The target is UPF0235 protein F2811_03260 from Actinomycetota.

Target sequence: MAEALIPVRLGPRSSSERVGEVREGRLVVKVSAPPVDGQANAALCVLLAKRLGVPKSRVSVRRGERSRDKLVAVDGLEQSVADFTLGFG

Starting nanobody, numbered sequentially along its chain: EVQLVESGGGVVQPGGSLRLSCAASGFSISNFILYWYRQAAGIERELIASISIDGITQYVDSVKGRFTISRDNSENTMYLQMNSLRAEDTGLYYCAALGTTEAHGTPLHHYWGQGTLVTVSS

The predicted pose of the binder on its target:
């Protein structure tokens, strides 16, 4: 069973939301939601799910739930496909 | 029945161009990320291009600037425009789709075409 792990640098309270470029080995993602009560994490997972073409239920924060530097898990997606799609490499 | 069918392959001279198509039936591509792969003889299949649901594209370095992936959701078709073709581009080209047909996103589907052959030779 495939699972992709995506290192992310999350920018909360942004004026706009986007999945950005990879910088220093982390995908930069901007969300407008504040970093409280999991709101920023939920917004992150929605944005990544949309970019990767997977249901949002398959995307979760594996590590760094309270950190800007996170490891996001995507169930059912091969690492090489996720890396290519998101521009790692 | 769900199908992805590639077309547009053929024999072309170095420096030439081809446009590949990937037509989907039995599902809508609108909620799918789409991919092109290629496989040369004796080599593992290589992911060469992707296009996200919102139109963001990625390419392997060896085709960047020469190949353009695109999608036309109204025609339920993806394309690969291949310019400045080289002998190393020879191979079997596959399209693939990853996504879901349901609003709530389950189940996750992986669909593959059967391939179209591209031969670049003088």
């Amino acid at each position: 069973m495939a699972e992709a792990l995506i290192p992310v640098r999350l920018g909360p309270r942004s004026s706009s939301e986007r999945v950005g470029e990879v910088r220093e080995g982390r995908l930069v993602v901007k969300v407008s939601a504040p970093p409280v009560d999991g709101q920023a994490n939920a917004a992150l997972c929605v944005l990544l799910a949309k970019r990767l073409g997977v249901p949002k239920s398959r995307v979760s924060v594996r590590r760094g739930e309270r950190s800007r530097d996170k490891l996001v898990a995507v169930d059912g997606l091969e690492q090489s496909v996720a890396d290519f799609t998101l521009g790692f490499g | 029945e769900v199908q992805l069918v590639e077309s547009g392959g053929g024999v072309v001279q170095p420096g030439g161009s081809l446009r590949l198509s990937c037509a989907a039936s039995g599902f809508s591509i609108s909620n799918f990320i789409l991919y092109w792969y290629r496989q040369a003889a004796g080599i593992e299949r290589e992911l060469i291009a992707s296009i996200s649901i919102d139109g963001i594209t990625q390419y392997v370095d060896s085709v960047k600037g020469r190949f353009t992936i695109s999608r036309d959701n109204s025609e339920n078709t993806m394309y690969l425009q291949m310019n400045s073709l080289r002998a190393e581009d020879t191979g079997l080209y596959y399209c693939a789709a990853l996504g879901t047909t349901e609003a709530h996103g389950t189940p996750l589907h992986h669909y593959w075409g059967q391939g179209t052959l591209v031969t670049v030779s003088s």

All structures and outcomes described here are computed predictions, and none has been measured.

The first variant carries T106N and P107K in the binder's CDR3, and it ranks better than the starting design. Neither Thr106 nor Pro107 has a lasting contact with the target. Asn106 hydrogen-bonds to target Ser57 and Arg58 and rests against the arginine, while Lys107 only grazes target Pro55. An amide suits this polar patch, although the two replacements are not tested separately. Both enter the running best.

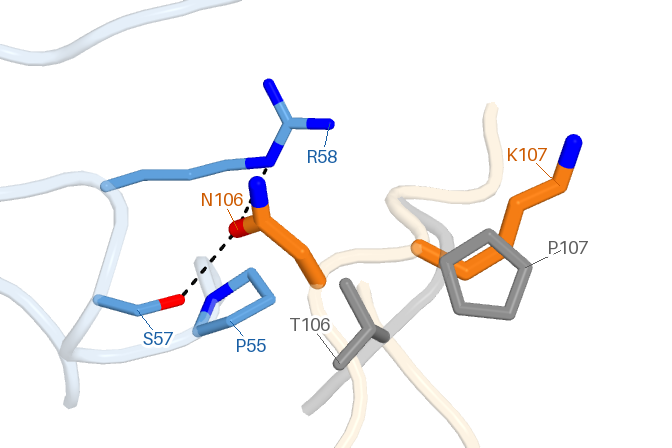
T106N and P107K beside target Pro55, Ser57 and Arg58, with old side chains in gray, new ones in orange and target residues in blue. In every panel, a dashed line is a polar contact in that particular model; a bond that most other predictions lack is treated as absent in the text.

Combining D54S in CDR2 with G105A in CDR3 gives a poorer predicted binder. Asp54 forms a salt bridge with target Arg51, whereas the short, neutral serine finds no steady partner. Ala105 stays at the margin near target Pro55, and neighbouring Asn106 loses its hydrogen bonds. The missing charge pair is a plausible cause, but the changes in CDR3 may also count. Neither replacement is kept.

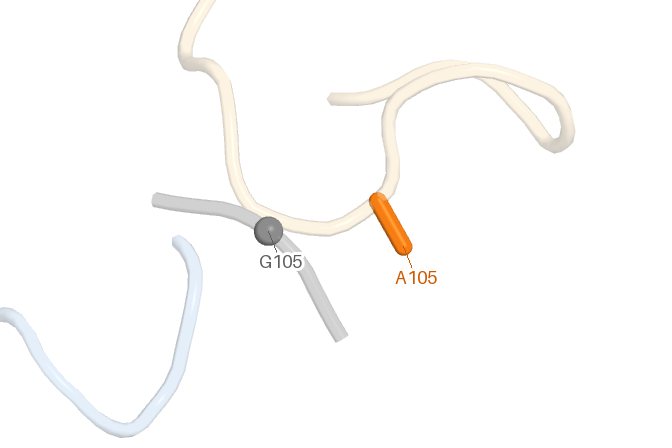
G105A, with the old binder laid onto the new pose and no target residue close enough to draw.

With I53Y in CDR2 and L98S in CDR3, the design ranks worse. Tyr53 lies against target Lys50, which isoleucine only brushes, but Ser98 gives up leucine's light contacts with target Leu52 and Leu77. In CDR1, Ile33 shifts from target Leu52 and Gly53 to Thr85, and binder Tyr35 loses its hydrogen bond to that threonine. Adding bulk in one loop and removing it in another may unsettle the fit, and the running best stands.

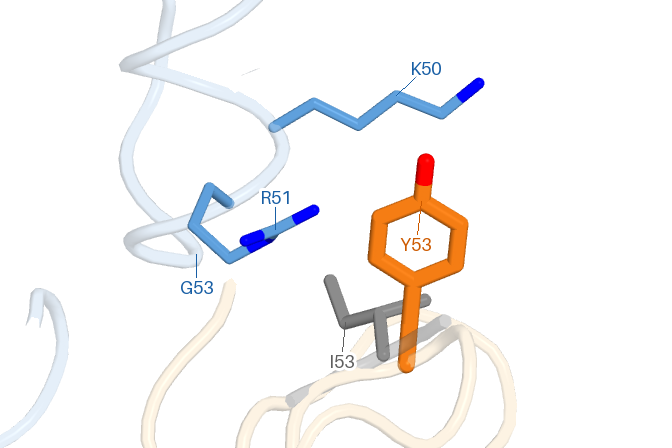
I53Y with target Lys50, Arg51 and Gly53.

The single CDR3 replacement G105P makes a better predicted binder and is carried forward. The contacts do not explain why. Glycine skims target Pro55 and Ser57, proline skims only Pro55, and binder Asn106 loses its hydrogen bonds to target Ser57 and Arg58. Proline restricts the backbone and may favor a useful loop shape. Since the design improves without those bonds, their loss looks a less likely explanation for the D54S and G105A result.

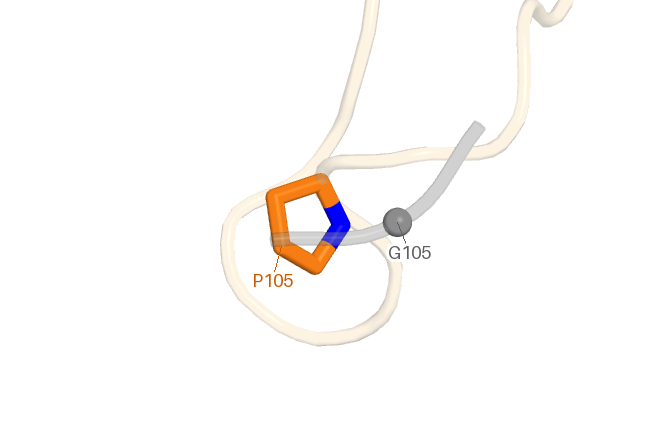
G105P, with the old binder superposed on the new pose and no target residue within drawing range.

Next come G99N and N106V, both in CDR3, and the variant ranks worse. Gly99 lightly touches target Gly53, a contact that asparagine does not keep. Val106 leaves the vicinity of target Pro55 and Arg58 for Met1, binder Lys107 meets target Ala2 and Glu78, and binder Leu108 comes off Pro55. This pattern suggests a displaced loop whose new contacts do not make up for the old. The pair is dropped.

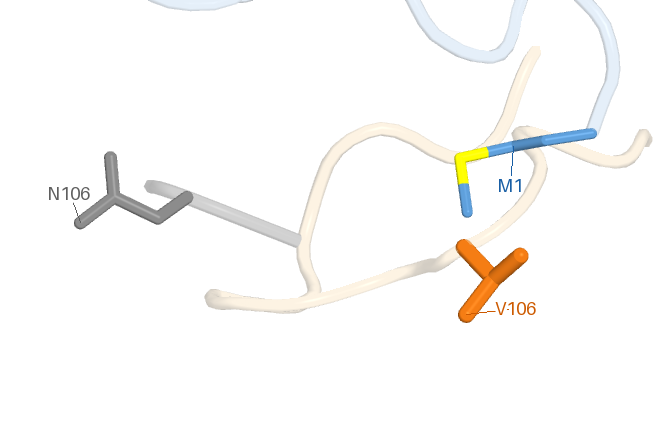
N106V near target Met1, with the old binder laid onto the new pose.

Y35L in CDR1 together with S52T in CDR2 ranks better, and both join the running best. Tyr35 packs against target Val81 and hydrogen-bonds to Thr85, while the smaller leucine hardly reaches either. Thr52, with a methyl group that serine lacks, settles against target Arg51. Binder Leu98 and Leu108 also gain packing on target Leu77 and Gly76, respectively. Removing the ring may let CDR3 sit closer, though this variant cannot divide the credit.

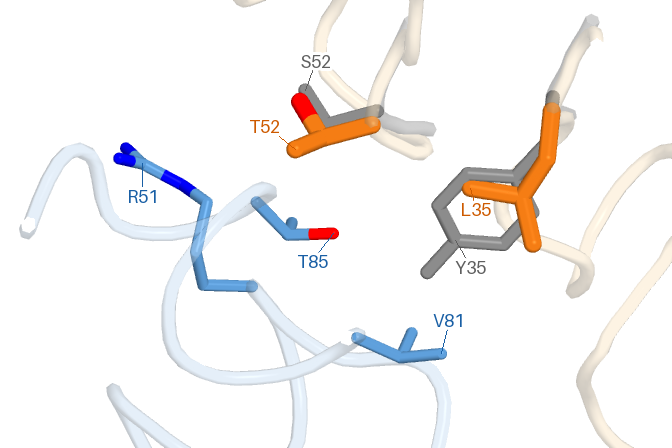
Y35L and S52T with target Arg51, Val81 and Thr85.

The CDR2 pair T52S and I56F leaves the ranking about level. Ser52 retreats to a glancing contact with target Arg51, while Phe56 packs against that arginine more fully than isoleucine does. Binder Leu108 also loses its packing on target Gly76. One contact with Arg51 may be compensating for the other. The running best retains Thr52 and Ile56.

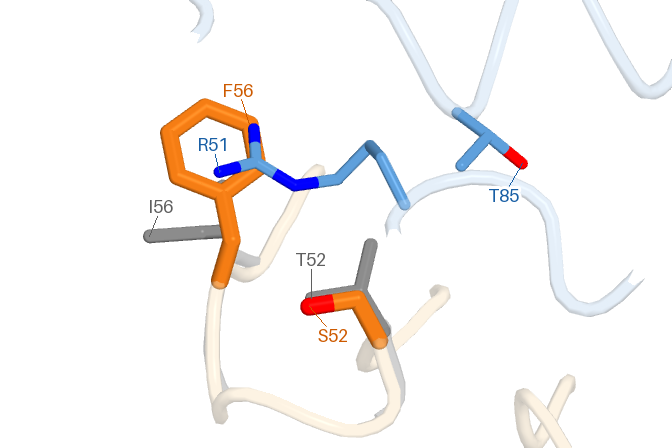
T52S and I56F with target Arg51 and Thr85.

A variant bearing I33V in CDR1 and T100F in CDR3 is a poorer predicted binder and is set aside. Valine preserves isoleucine's contact with target Leu52. Phe100 spreads over target Gly53, Val54 and Pro55, where threonine covers only the proline. The contacts offer no clear reason for the decline, but they show that covering more of the target need not improve a design.

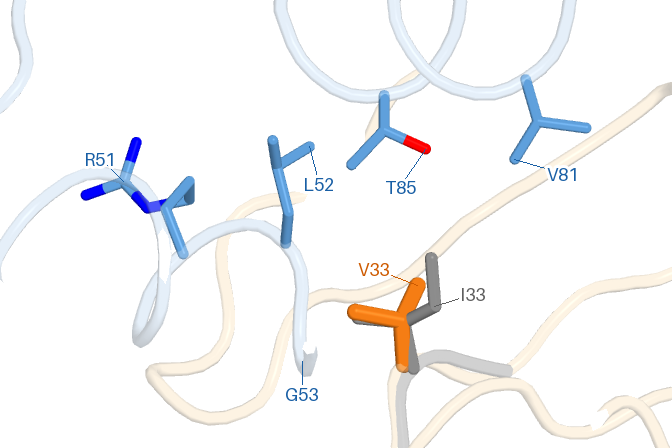
I33V among target Arg51, Leu52, Gly53, Val81 and Thr85.

When S50F in CDR2 accompanies L108Y in CDR3, the design ranks far worse. In the running best, Ser50 sits against target Phe84, and Leu108 nestles among target Val54, Pro55, Arg58 and Gly76. The variant cannot be placed reliably on the target, so its contacts are unknown. Either aromatic ring could be too large for a space that is already filled, and neither is retained.

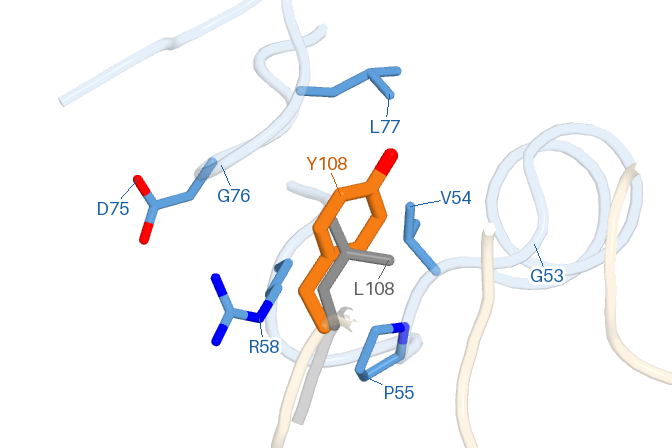
L108Y with target residues including Val54, Pro55, Arg58 and Gly76.

On its own, L108Q yields a poorer predicted binder. Glutamine at this CDR3 position still lies against target Val54 and Pro55, but loses leucine's packing with Arg58 and Gly76. The site appears to prefer a branched, nonpolar side chain that can touch both target loops, and a polar amide is also costly to remove from water. Leu108 stays.

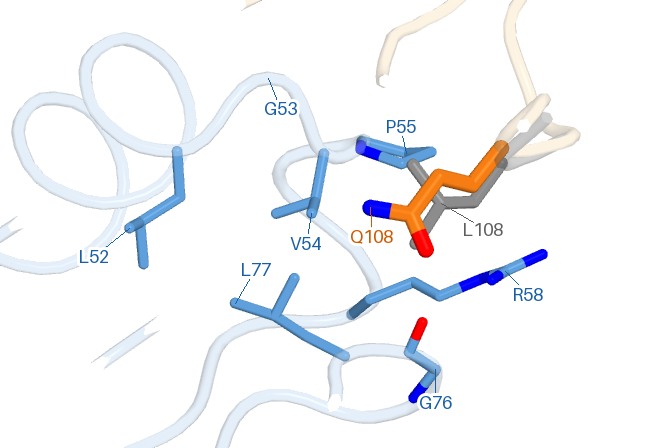
L108Q with target residues including Val54, Pro55, Arg58, Gly76 and Leu77.

The variant with D54Y alone ranks far worse. The salt bridge from CDR2 to target Arg51 disappears, and the tyrosine leans on target Lys50 instead. Contact between a ring and a lysine seems a poor substitute for pairing opposite charges. This agrees with the earlier variant containing D54S, in which a small neutral residue also removes the bridge. The running best keeps Asp54.

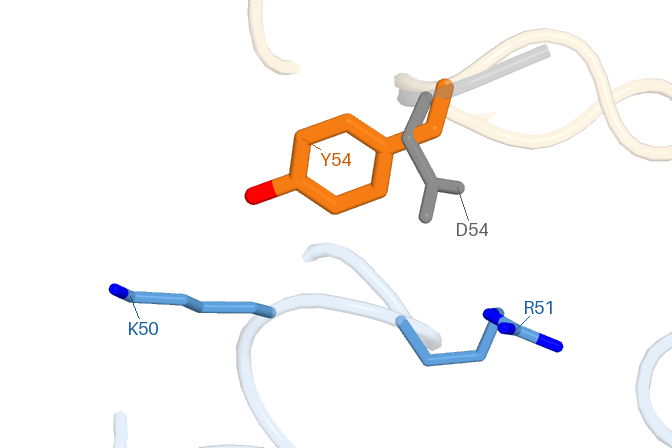
D54Y beside target Lys50 and Arg51.

I53T in CDR2 and K107G in CDR3 together produce a better predicted binder, which becomes the running best. Ile53 merely brushes target Lys50 and Gly53. Thr53 hydrogen-bonds to the backbone of target Lys50 and Arg51, and its own backbone bonds to that of Arg51. A small hydroxyl-bearing residue plausibly suits the end of this target helix, where main-chain groups can be left without partners.

Gly107 remains peripheral, near target Pro55 and Arg58. Elsewhere, binder Asp54 adds packing against Arg51, binder Gln58 reaches target Gly87, and binder Thr100 exchanges its packing on Pro55 for a main-chain hydrogen bond with target Gly53. The clearest local change is at Thr53, but the glycine may contribute by letting CDR3 adjust.

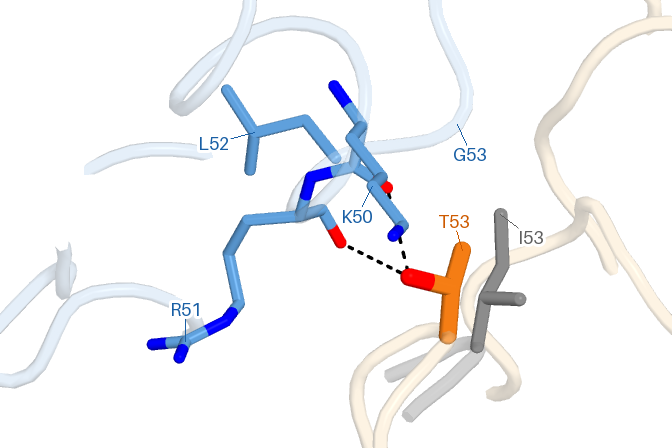
I53T with target Lys50, Arg51, Leu52 and Gly53.

Introducing I33M in CDR1 and I56S in CDR2 makes the design rank worse. Methionine keeps isoleucine's contact with target Leu52 and extends to Thr85, while binder position 56 only skirts target Arg51 in either form. Binder Thr100 moves against target Val54 and Pro55 and loses a hydrogen bond to the Gly53 backbone. That loss may outweigh the added packing. Neither replacement goes forward.

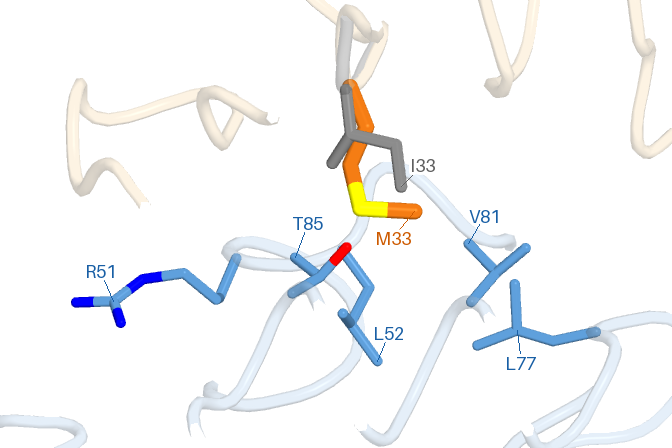
I33M among target Arg51, Leu52, Leu77, Val81 and Thr85.

G99L, a lone replacement in CDR3, gives a poorer predicted binder. Leucine loses glycine's light touch on target Gly53 and makes no stable contact of its own. Its binder neighbours change too: Leu98 leaves target Leu77, and Thr100 loses its hydrogen bonds to Gly53. New backbone bonds from binder Pro105 to target Arg58 and from binder Leu108 to target Gly76 do not compensate. Taken with the variant containing G99N, this suggests that a side chain here distorts the loop. Gly99 is kept.

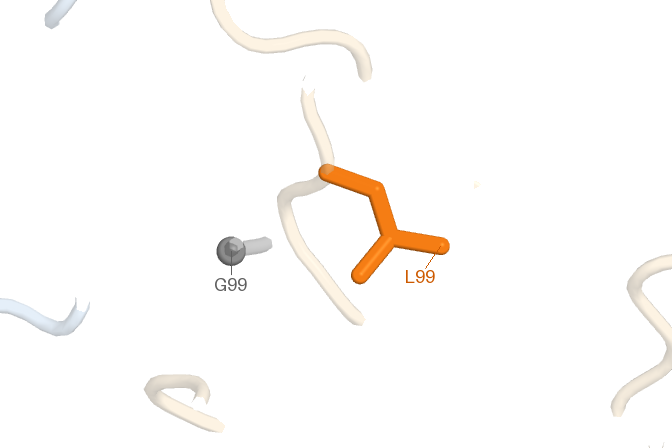
G99L, with the old binder laid onto the new pose and no target residue near enough to show.

With L35Y in CDR1 and T100Y in CDR3, the variant ranks far worse. Tyr35 regains the packing on target Val81 and the hydrogen bond to Thr85 that leucine lacks. Tyr100 rests on target Pro55 in place of threonine's bonds to Gly53, and binder Thr53 loses its bonds to target Lys50 and Arg51. The added bulk may hold both CDR2 and CDR3 away from the target backbone, though the share of each tyrosine is unresolved. The running best is unchanged.

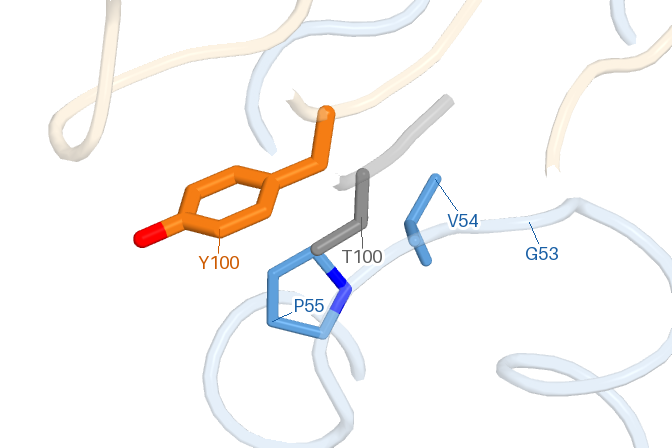
T100Y beside target Gly53, Val54 and Pro55.

The CDR2 replacements S50M and T53Y make a far poorer predicted binder. Met50 adds target Thr85 to serine's contact with Phe84. Tyr53 lies against target Lys50 without threonine's hydrogen bonds, and binder Thr52 and Asp54 both lose their hold on target Arg51, salt bridge included. Larger residues at positions 50 and 53 have each appeared in a poorer variant before, so crowding at either could be responsible. Both are discarded.

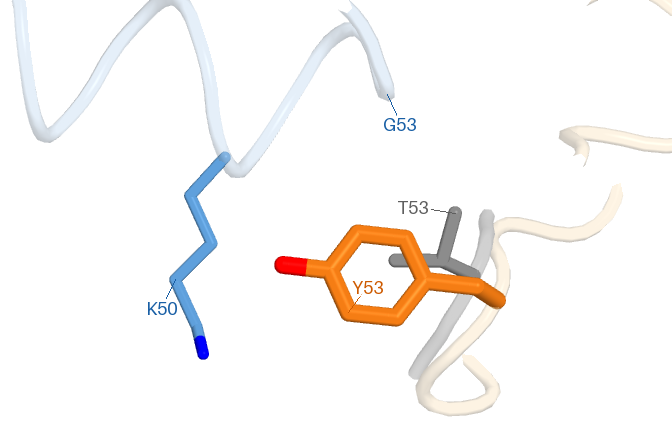
T53Y near target Lys50 and Gly53, with the old binder superposed on the new pose.

Pairing Q58L in CDR2 with G107N in CDR3 ranks worse, and neither is adopted. Leucine maintains glutamine's contacts with target Phe84 and Gly87 but loses Thr85. Asn107, like glycine, only grazes the target. Binder Thr100 again trades a hydrogen bond to the target Gly53 backbone for packing on Val54 and Pro55. The same exchange accompanies I33M and I56S, which supports the inference that this bond is worth preserving.

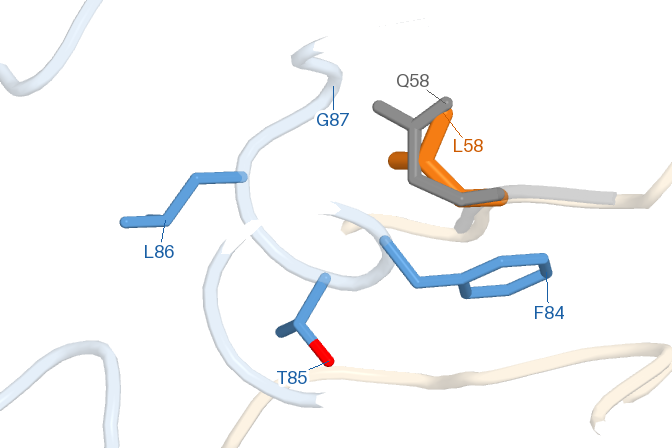
Q58L with target Phe84, Thr85, Leu86 and Gly87.

The best design overall is the variant that introduces I53T and K107G. Relative to the starting nanobody it carries Y35L, S52T, I53T, G105P, T106N and P107G. It ranks far better than the start, and its interface is predicted with confidence.

Final sequence: EVQLVESGGGVVQPGGSLRLSCAASGFSISNFILLWYRQAAGIERELIASITTDGITQYVDSVKGRFTISRDNSENTMYLQMNSLRAEDTGLYYCAALGTTEAHPNGLHHYWGQGTLVTVSS

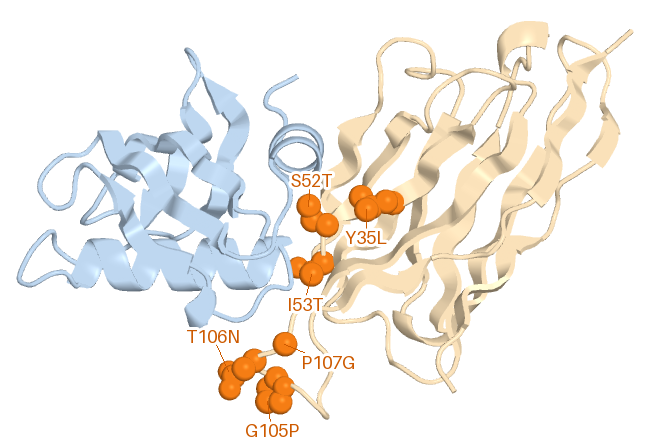
The whole final complex, with the target in pale blue, the binder in pale orange and side chains that differ from the start as orange spheres.

Against this target, the predictions favor a binder that brings compact polar residues to the helix end and loop running from target Lys50 to Gly53. Binder Asp54 supplies a negative charge for target Arg51, with Thr52 packed alongside, while binder Thr53 and Thr100 hydrogen-bond to the target backbone. Nearby, they favor aliphatic side chains of moderate size: binder Ile33 on target Leu52, Leu98 on target Leu77, and Leu108 among target Val54, Pro55, Arg58 and Gly76. Target Phe84 is met by the binder's framework Leu47, a small Ser50 and Gln58, which also reaches target Thr85 and Gly87.

Single replacements give the firmest support to binder Asp54, Leu108, Gly99 and Pro105, the last two probably acting through the shape of CDR3. The predictions disfavor losing the charge at position 54, making 108 polar or adding a side chain at 99. With less certainty, because the evidence comes from paired replacements, they also disfavor bulky residues at 50 and aromatic rings at 35, 53 and 100. Extra packing is a poor trade in these models when it costs the salt bridge or the hydrogen bonds to the backbone of target Lys50, Arg51 and Gly53.